# A minibinder on the helix and sheet edge of a UspA domain

The starting design was an 85-residue helical minibinder that lay with its third and fourth helices against a bacterial UspA domain-containing protein.

Target: MPIDPRSSHAKTFCAMATSQLFKKILVPVDNSKYSIGAARFAVNLARAHESQLIFLHIVEVRAIETMARYGSESKESLLVKAEESGWKILYSLEEEAVSQHVKVALILEEGTAQRIILDSAAKYNVDLIVLGKHRKSGSSRKESLAVEPIIEHAECPVMLAK

Starting design: SARRELYRRIYEFVQRAAEEGRLLTREDLEYLARLLERAAGDNPRARFALRFLLRFKRRADGDWPDDQEIRQEQFARFIRRLAQQ

Backbone model:
């Protein structure tokens, strides 16, 4: 009897692992309520699948450069503050995930959100990217633009959590 | 300066472990934390690197196995930036 790789028999042979679909989940985060909600959804998903979470915070360097150009603070001072703020978010989410027995790693990167998300997903071989509906609130529209390029170019599923 | 030399020692230690394919042990993390504590002073990036390392060390006692390479890479990047200032 031939075994088709897409048959139920092939799926049964591959299902011996407890966490066959979502081994590594990348979750970009900021301080918005949508991002925090997405992170919490991802914690619940990781518990269900025994996944590792990777929380990623991105410091948008061009936004920092704009603030430095029009404000009184130097670019370096603004970057330090942005890093400090980013790590506070990451540590808070780490504590929440650890309290629920979820394995978690924390990453902070500087750059453009779409590029960093896609590069990180590839670098760490993630199986899923979980995004919040609105990654950045306010008059800026950056988060709506970032989502569509990520969906288009990601080599793994992308989930939009509300 | 003496602080920059300490950052360089920390970076070289971590980079050598990475080149050897070796994960940092709990004893390595304790040693590095003592060096970084001496070097940090009021430098905000050094203080964040120290807090990262102390949380890294604390996590070594728990559910560690699959994320240590990521934590080591992030720490190395922190220290590289400090050593290059």
């Amino acid at each position: 009897m031939p075994i088709d790789p897409r048959s139920s028999h092939a799926k049964t042979f591959c299902a011996m692992a407890t966490s066959q679909l979502f081994k590594k989940i990348l979750v970009p985060v900021d301080n918005s309520k949508y991002s925090i909600g997405a992170a919490r959804f991802a914690v619940n998903l990781a518990r269900a699948h025994e996944s590792q979470l990777i929380f990623l915070h991105i410091v948008e360097v061009r936004a920092i450069e704009t603030m430095a150009r029009y404000g009184s603070e130097s670019k370096e001072s603004l970057l330090v503050k942005a890093e400090e703020s980013g790590w506070k978010i990451l540590y808070s989410l780490e504590e929440e995930a650890v309290s629920q027995h979820v394995k978690v790693a924390l990453i902070l990167e500087e750059g453009t959100a779409q590029r960093i998300i896609l590069d990180s997903a590839a670098k760490y071989n993630v199986d899923l990217i979980v995004l919040g509906k609105h990654r950045k609130s306010g008059s800026s529209r950056k988060e709506s633009l970032a989502v569509e390029p990520i969906i288009e170019h990601a080599e793994c599923p992308v989930m939009l959590a509300k | 300066s003496a602080r920059r030399e300490l950052y360089r020692r920390i970076y070289e230690f971590v980079q050598r472990a990475a080149e050897e394919g070796r994960l940092l042990t709990r004893e390595d993390l304790e040693y590095l934390a003592r060096l970084l504590e001496r070097a940090a002073g009021d430098n905000p990036r050094a203080r964040f690197a120290l807090r990262f390392l102390l949380r890294f060390k604390r996590r070594a006692d728990g559910d560690w196995p699959d994320d240590q390479e990521i934590r080591q890479e992030q720490f190395a990047r922190f220290i590289r930036r400090l050593a290059q200032q």

Helix 3 followed a target helix, placing F48 on the target's E84 and F52 on its W87, while the binder's R45, R55 and R59 paired with glutamates along the way. Helix 4 covered the neighbouring strands, with its I70 resting on the target's A105, I107 and Y124.

All structures and outcomes here came from calculation, and none from experiment. Each round was compared with the parent, the best design up to that point.

## The charged rim

Round 1 made R77Q, which underperformed the parent in silico. The binder's R77 had formed a salt bridge with the target's E109, despite lying near the like-charged K123. Glutamine cannot keep that ion pair, but the variant had no reliable pose in which to check the consequences.

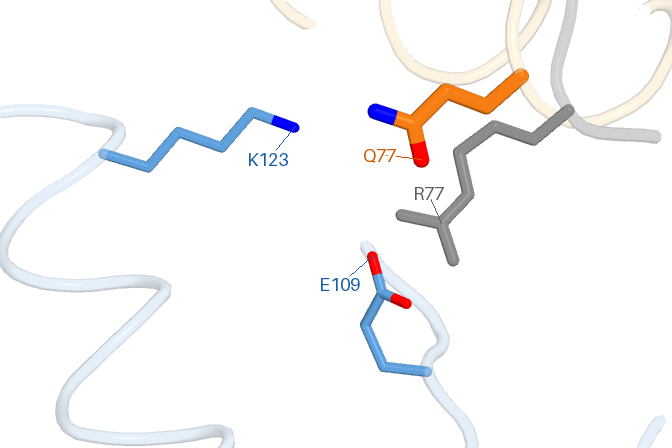
R77Q beside the target's E109 and K123, with the old side chain gray, the new one orange and target residues blue. Dashes in these pictures mark polar contacts in a single prediction; the description keeps to bonds found in a majority of the models.

In round 2, R45K+R55Y+I70F also underperformed. The two arginines had paired with the target's E76, E83, E94 and E95, and I70 had sat on the sheet. The complex could not be modelled with confidence, and no single substitution could be blamed.

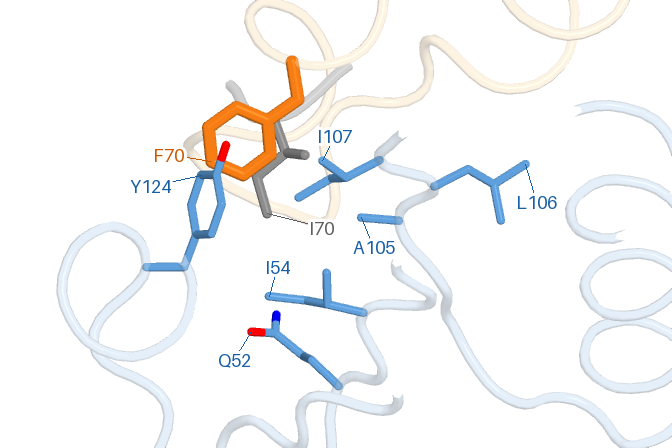
I70F among the target's Q52, I54, A105, L106, I107 and Y124.

R55H, in round 3, performed on a par with the parent and was not kept. Histidine still lay against the target's Y91, but replaced the salt bridges to E94 and E95 with a hydrogen bond to E94. The binder's Q74 also picked up the target's W87. A full positive charge seemed optional here.

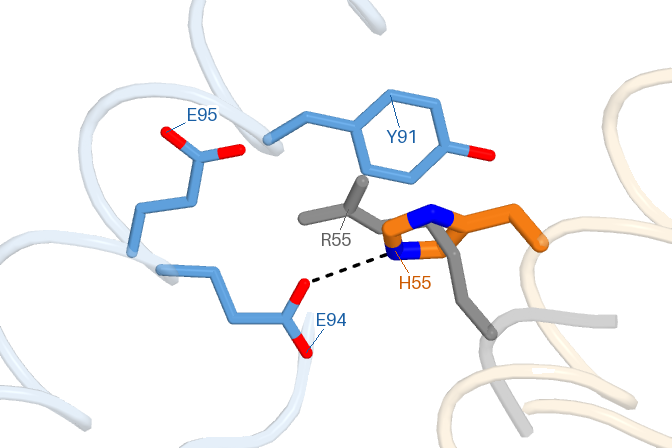
R55H with the target's Y91, E94 and E95.

Round 4 tried R45L, with no appreciable change in silico. Leucine preserved the packing on the target's V80 and gave up the bridges to E76 and E83; elsewhere, the binder's R71 lost a hydrogen bond. Exposed ion pairs compete with water, which may explain why these mattered little.

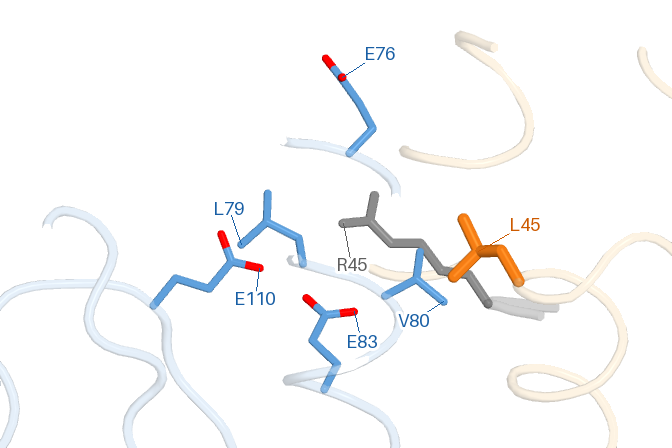
R45L near the target's E76, V80 and E83.

With R77G in round 5, the design underperformed, and the starting sequence remained the parent. Glycine removed the side chain that reached the target's E109, and it also tends to loosen helices. Without a trustworthy pose, neither explanation could be confirmed.

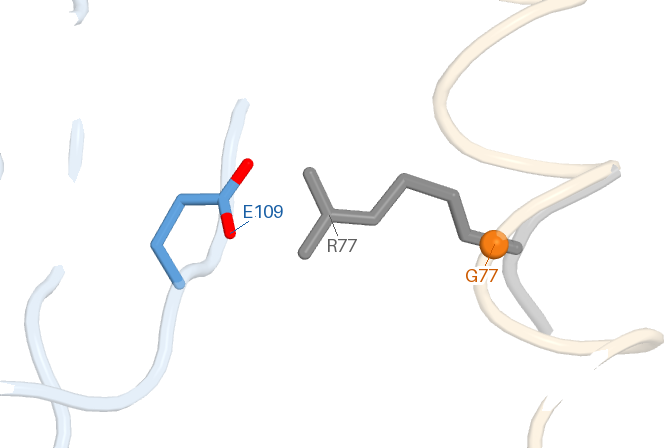
R77G opposite the target's E109.

## Around the target's W87

Round 6 introduced F52Y, which outperformed the parent by a wide margin in silico and took its place. Like phenylalanine, tyrosine packed on the target's W87, but a hydrogen bond to the backbone of L106 appeared in place of a backbone bond to Y91. The binder's F48 spread onto V80 and E83, and its D67 bonded to Q52, while its R71 and Q74 each lost a contact. A hydroxyl able to reach the strand plausibly suited this spot, although the L106 bond did not persist in later models.

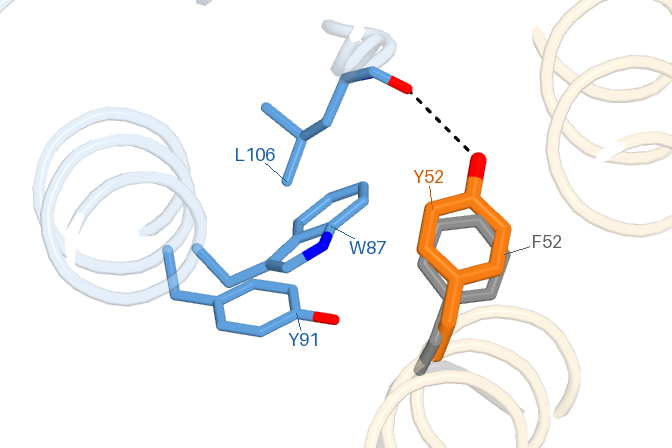
F52Y with the target's W87, Y91 and L106.

The R59K variant of round 7 roughly matched the new parent and was set aside. Lysine held the salt bridge to the target's E94 without arginine's packing on E94 and V98, and the binder's R55 let go of E95. Either cation apparently served.

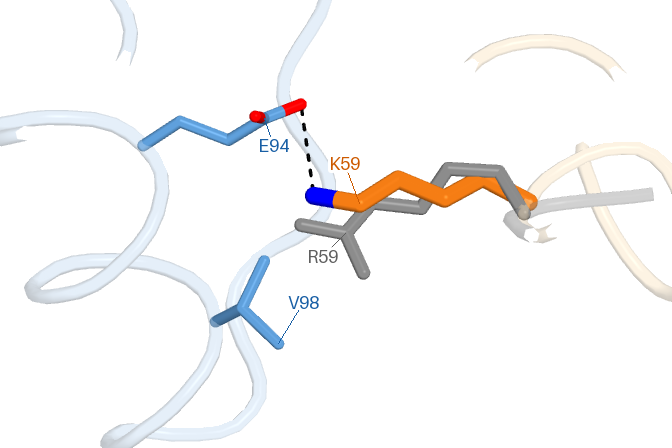
R59K beside the target's E94 and V98.

In round 8, F48M outperformed the parent and was carried forward. Phenylalanine had touched the target's V80, E83 and E84, whereas methionine touched only the glutamates, so added contact did not explain the gain. A flexible, uncharged chain may have settled more easily against their aliphatic stems than a rigid ring.

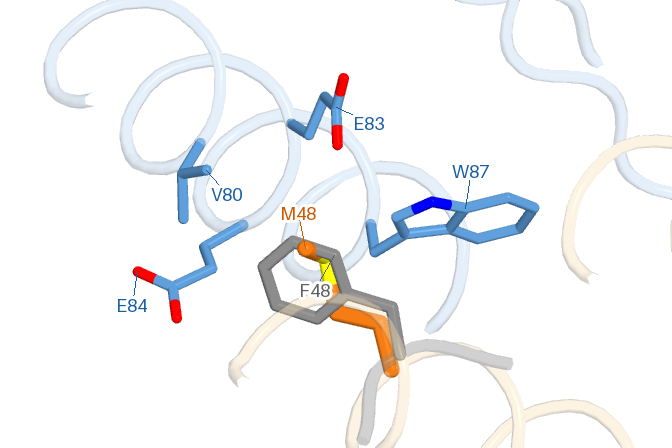
F48M against the target's V80, E83, E84 and W87.

Round 9 combined Y52L+R59E+D66V and underperformed heavily. The binder shifted on the target. Leucine still met the target's W87, glutamate lost the bridge to E94, and valine lay on I107 and Y124, where aspartate had touched K24. The binder's R45 swapped E76 and E83 for E84. A negative charge facing E94 was a likely liability, though its effect was not isolated.

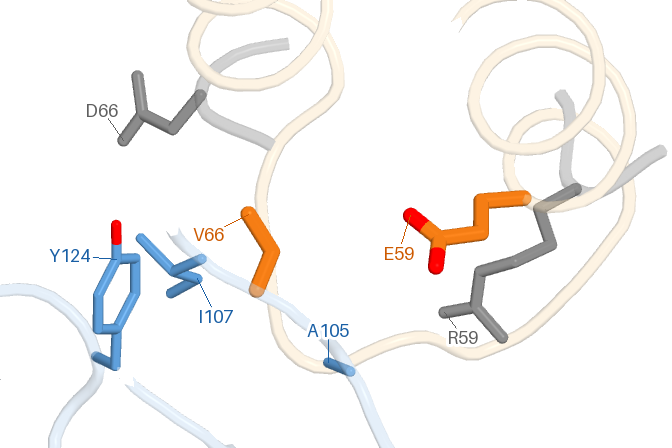
D66V and R59E, with the old binder laid onto the new pose and the target's A105, I107 and Y124 drawn.

## Along the acidic helix

R55K left performance essentially unchanged in round 10, and the parent stood. Lysine retained the packing on the target's Y91 and the bridge to E94, but not the one to E95. As with histidine, covering the ring and offering E94 a partner seemed sufficient.

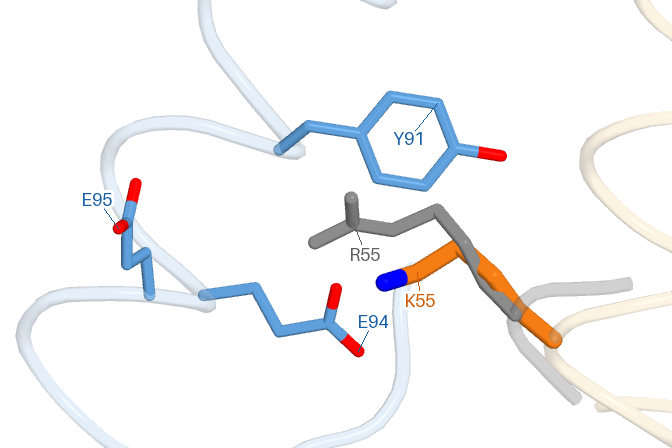
R55K with the target's Y91, E94 and E95.

Round 11 made M48R, which underperformed by a large margin. Where methionine had packed on the target's E83 and E84, arginine formed salt bridges with both and touched W87. However, the binder's R45, R51 and W64 lost their packing on the target's V80, Y91 and K103, respectively. The ion pairs may not have repaid the cost of confining a bulky charged group, even on so acidic a surface.

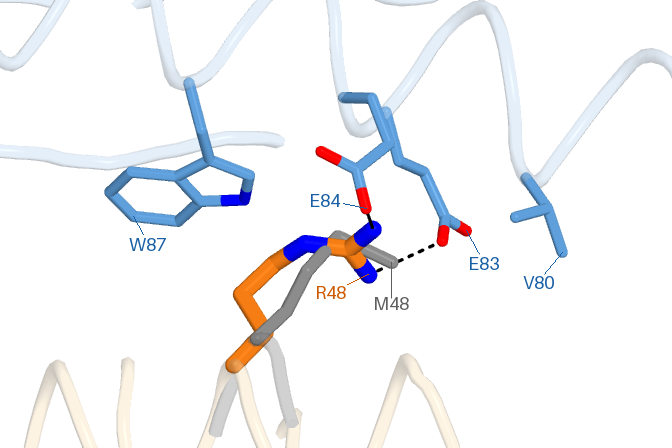
M48R facing the target's V80, E83, E84 and W87.

M48Y followed in round 12 and likewise underperformed sharply, with no dependable pose. Since methionine had also outperformed phenylalanine, the site over the target's E83 and E84 appeared to disfavor rigid rings, and tyrosine's hydroxyl may have worsened the fit.

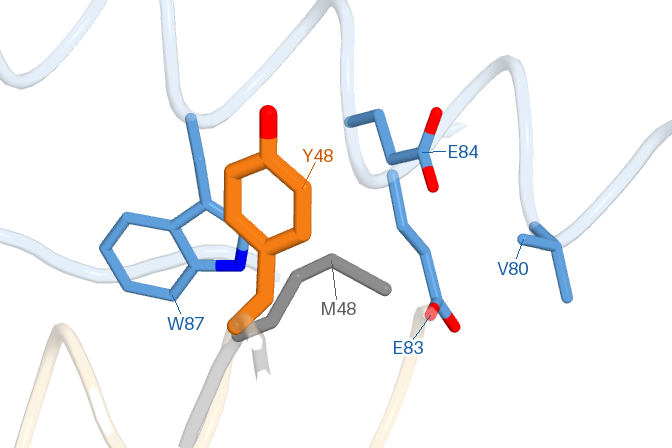
M48Y near the target's V80, E83, E84 and W87.

In round 13, Y52E+R55F+R81W severely underperformed the parent. Together the substitutions removed the ring on the target's W87, the bridges from position 55 to E94 and E95, and those from position 81 to E83 and E110. No convincing pose emerged, and their shares of the loss could not be separated.

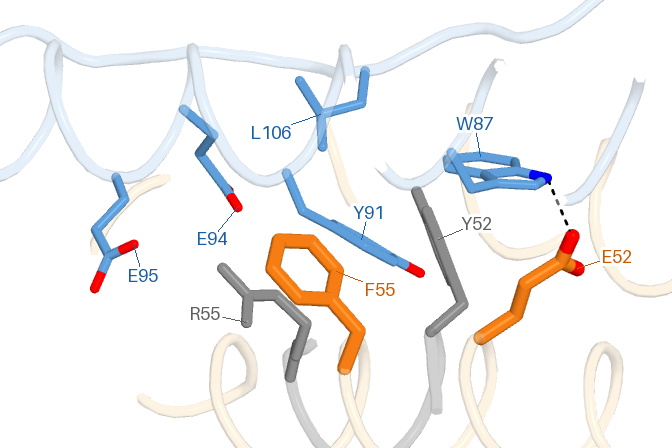
R55F and Y52E with the target's W87, Y91, E94, E95 and L106.

## The binder's loop and its flanking helices

Round 14 brought D61E+D67V+F78L, which outperformed the parent in silico; all three were retained. Position 61 made no lasting target contact with either side chain, and leucine at 78 packed on the target's W87 as phenylalanine had. Valine at 67 gave up aspartate's hydrogen bond to the target's Q52 but packed on both Q52 and A105. The binder's R59, D63 and W64 gained contacts with V98, K103 and Q52, respectively. Extra nonpolar cover on the sheet was a plausible contributor, but no substitution was tested alone.

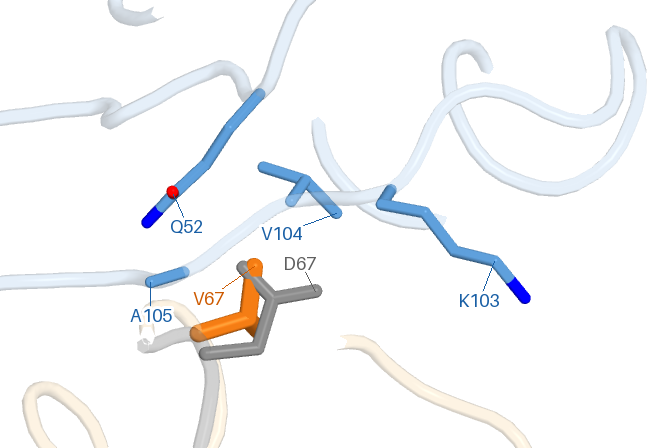
D67V over the target's Q52, K103, V104 and A105.

R51D, in round 15, came out level with the parent and was dropped. Arginine had leaned on the target's Y91, which the shorter aspartate only grazed. That contact evidently contributed little, given that even a charge reversal was tolerated.

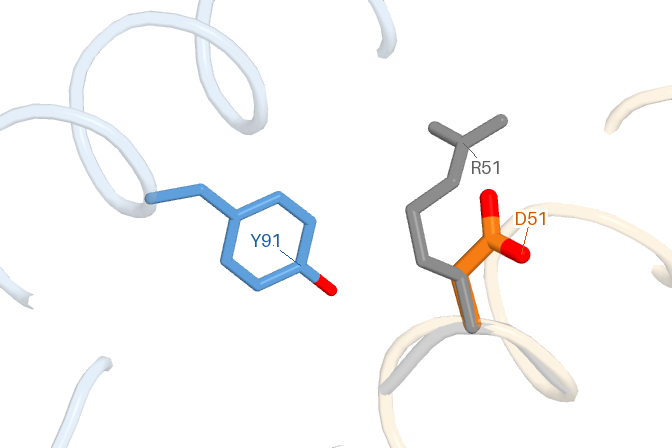
R51D next to the target's Y91.

Round 16 tested G62D, again without a meaningful difference, so glycine stayed. This loop position went from brushing the target's K103 to forming a backbone hydrogen bond with it. The new carboxylate made no salt bridge, consistent with its lack of effect.

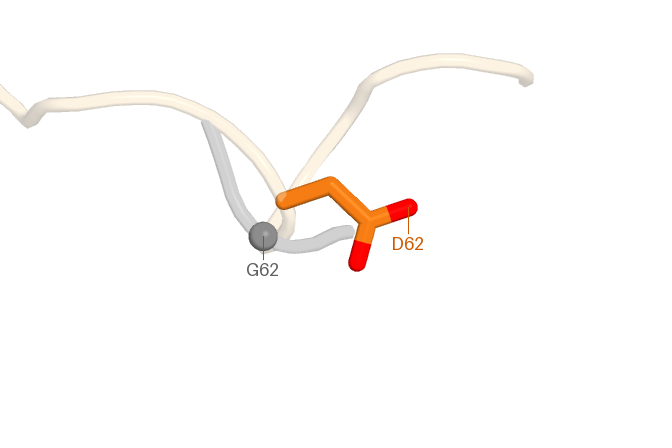
G62D, with no target residue close enough to be drawn.

## Helix 4 over the sheet

In round 17, R77G performed about as well as the parent and was not adopted. Glycine lost the packing and salt bridge on the target's E109, along with the unfavorable proximity to K123, and the binder's E73 lost its hydrogen bond to Y124. The same substitution had underperformed in round 5. Perhaps the interface had since become secure enough elsewhere to spare this arginine.

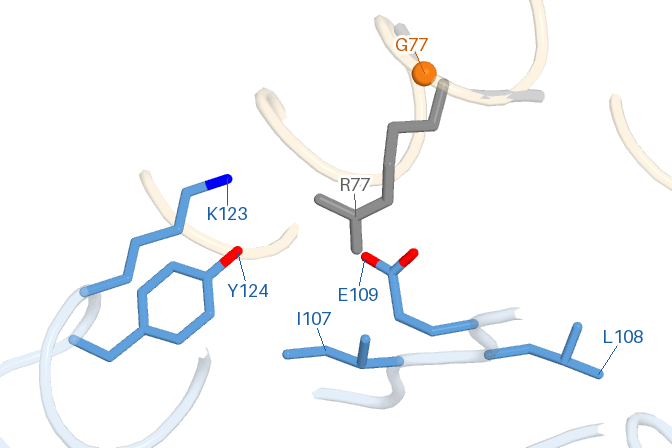
R77G near the target's I107, L108, E109, K123 and Y124.

R59E+I70P+R77T greatly underperformed in round 18. Glutamate lost hold of the target's E94 and V98, and threonine did not engage E109. Proline kept A105 and Y124 but lost isoleucine's contacts with I54 and I107, and may have strained helix 4. Because this parent had tolerated losing R77, the other two substitutions were likelier causes, though neither was isolated.

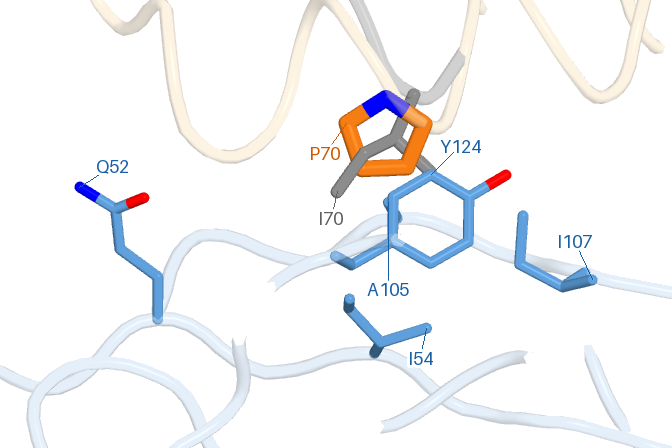
I70P among the target's Q52, I54, A105, I107 and Y124.

## The whole interface

The best design overall came from round 14 and carried F48M+F52Y+D61E+D67V+F78L. It far outperformed the start in silico, with a confidently predicted interface.

Final design: SARRELYRRIYEFVQRAAEEGRLLTREDLEYLARLLERAAGDNPRARMALRYLLRFKRRAEGDWPDVQEIRQEQFARLIRRLAQQ

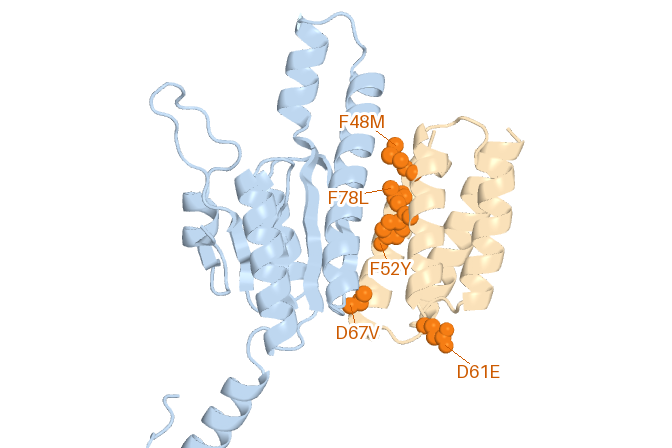
The final complex, with the target pale blue, the binder pale orange and side chains that differ from the start as orange spheres.

The predictions favored a largely nonpolar centre around the target's W87, with tyrosine at binder position 52 and a flexible, uncharged methionine at 48. These were the two individually demonstrated gains. The binder's Q74 and L78 also packed on W87, and Q74 bonded to the backbone of L108. Over the target's A105, the favored design had branched aliphatic side chains at 67 and 70, though the evidence for both came from combined substitutions.

Around that centre, the models favored partners for the target's glutamates but allowed some choice. Binder position 55 accepted arginine, lysine or histidine against Y91 and E94, and 59 accepted either arginine or lysine. Positions 45, 51 and 62 tolerated the single changes tried, while R77 mattered in the starting design and was dispensable later.

The predictions argued most clearly against arginine or tyrosine at 48. With less certainty, they also argued against replacing Y52 with leucine or glutamate, putting an acid at 59 opposite the target's E94, or placing proline or phenylalanine at 70.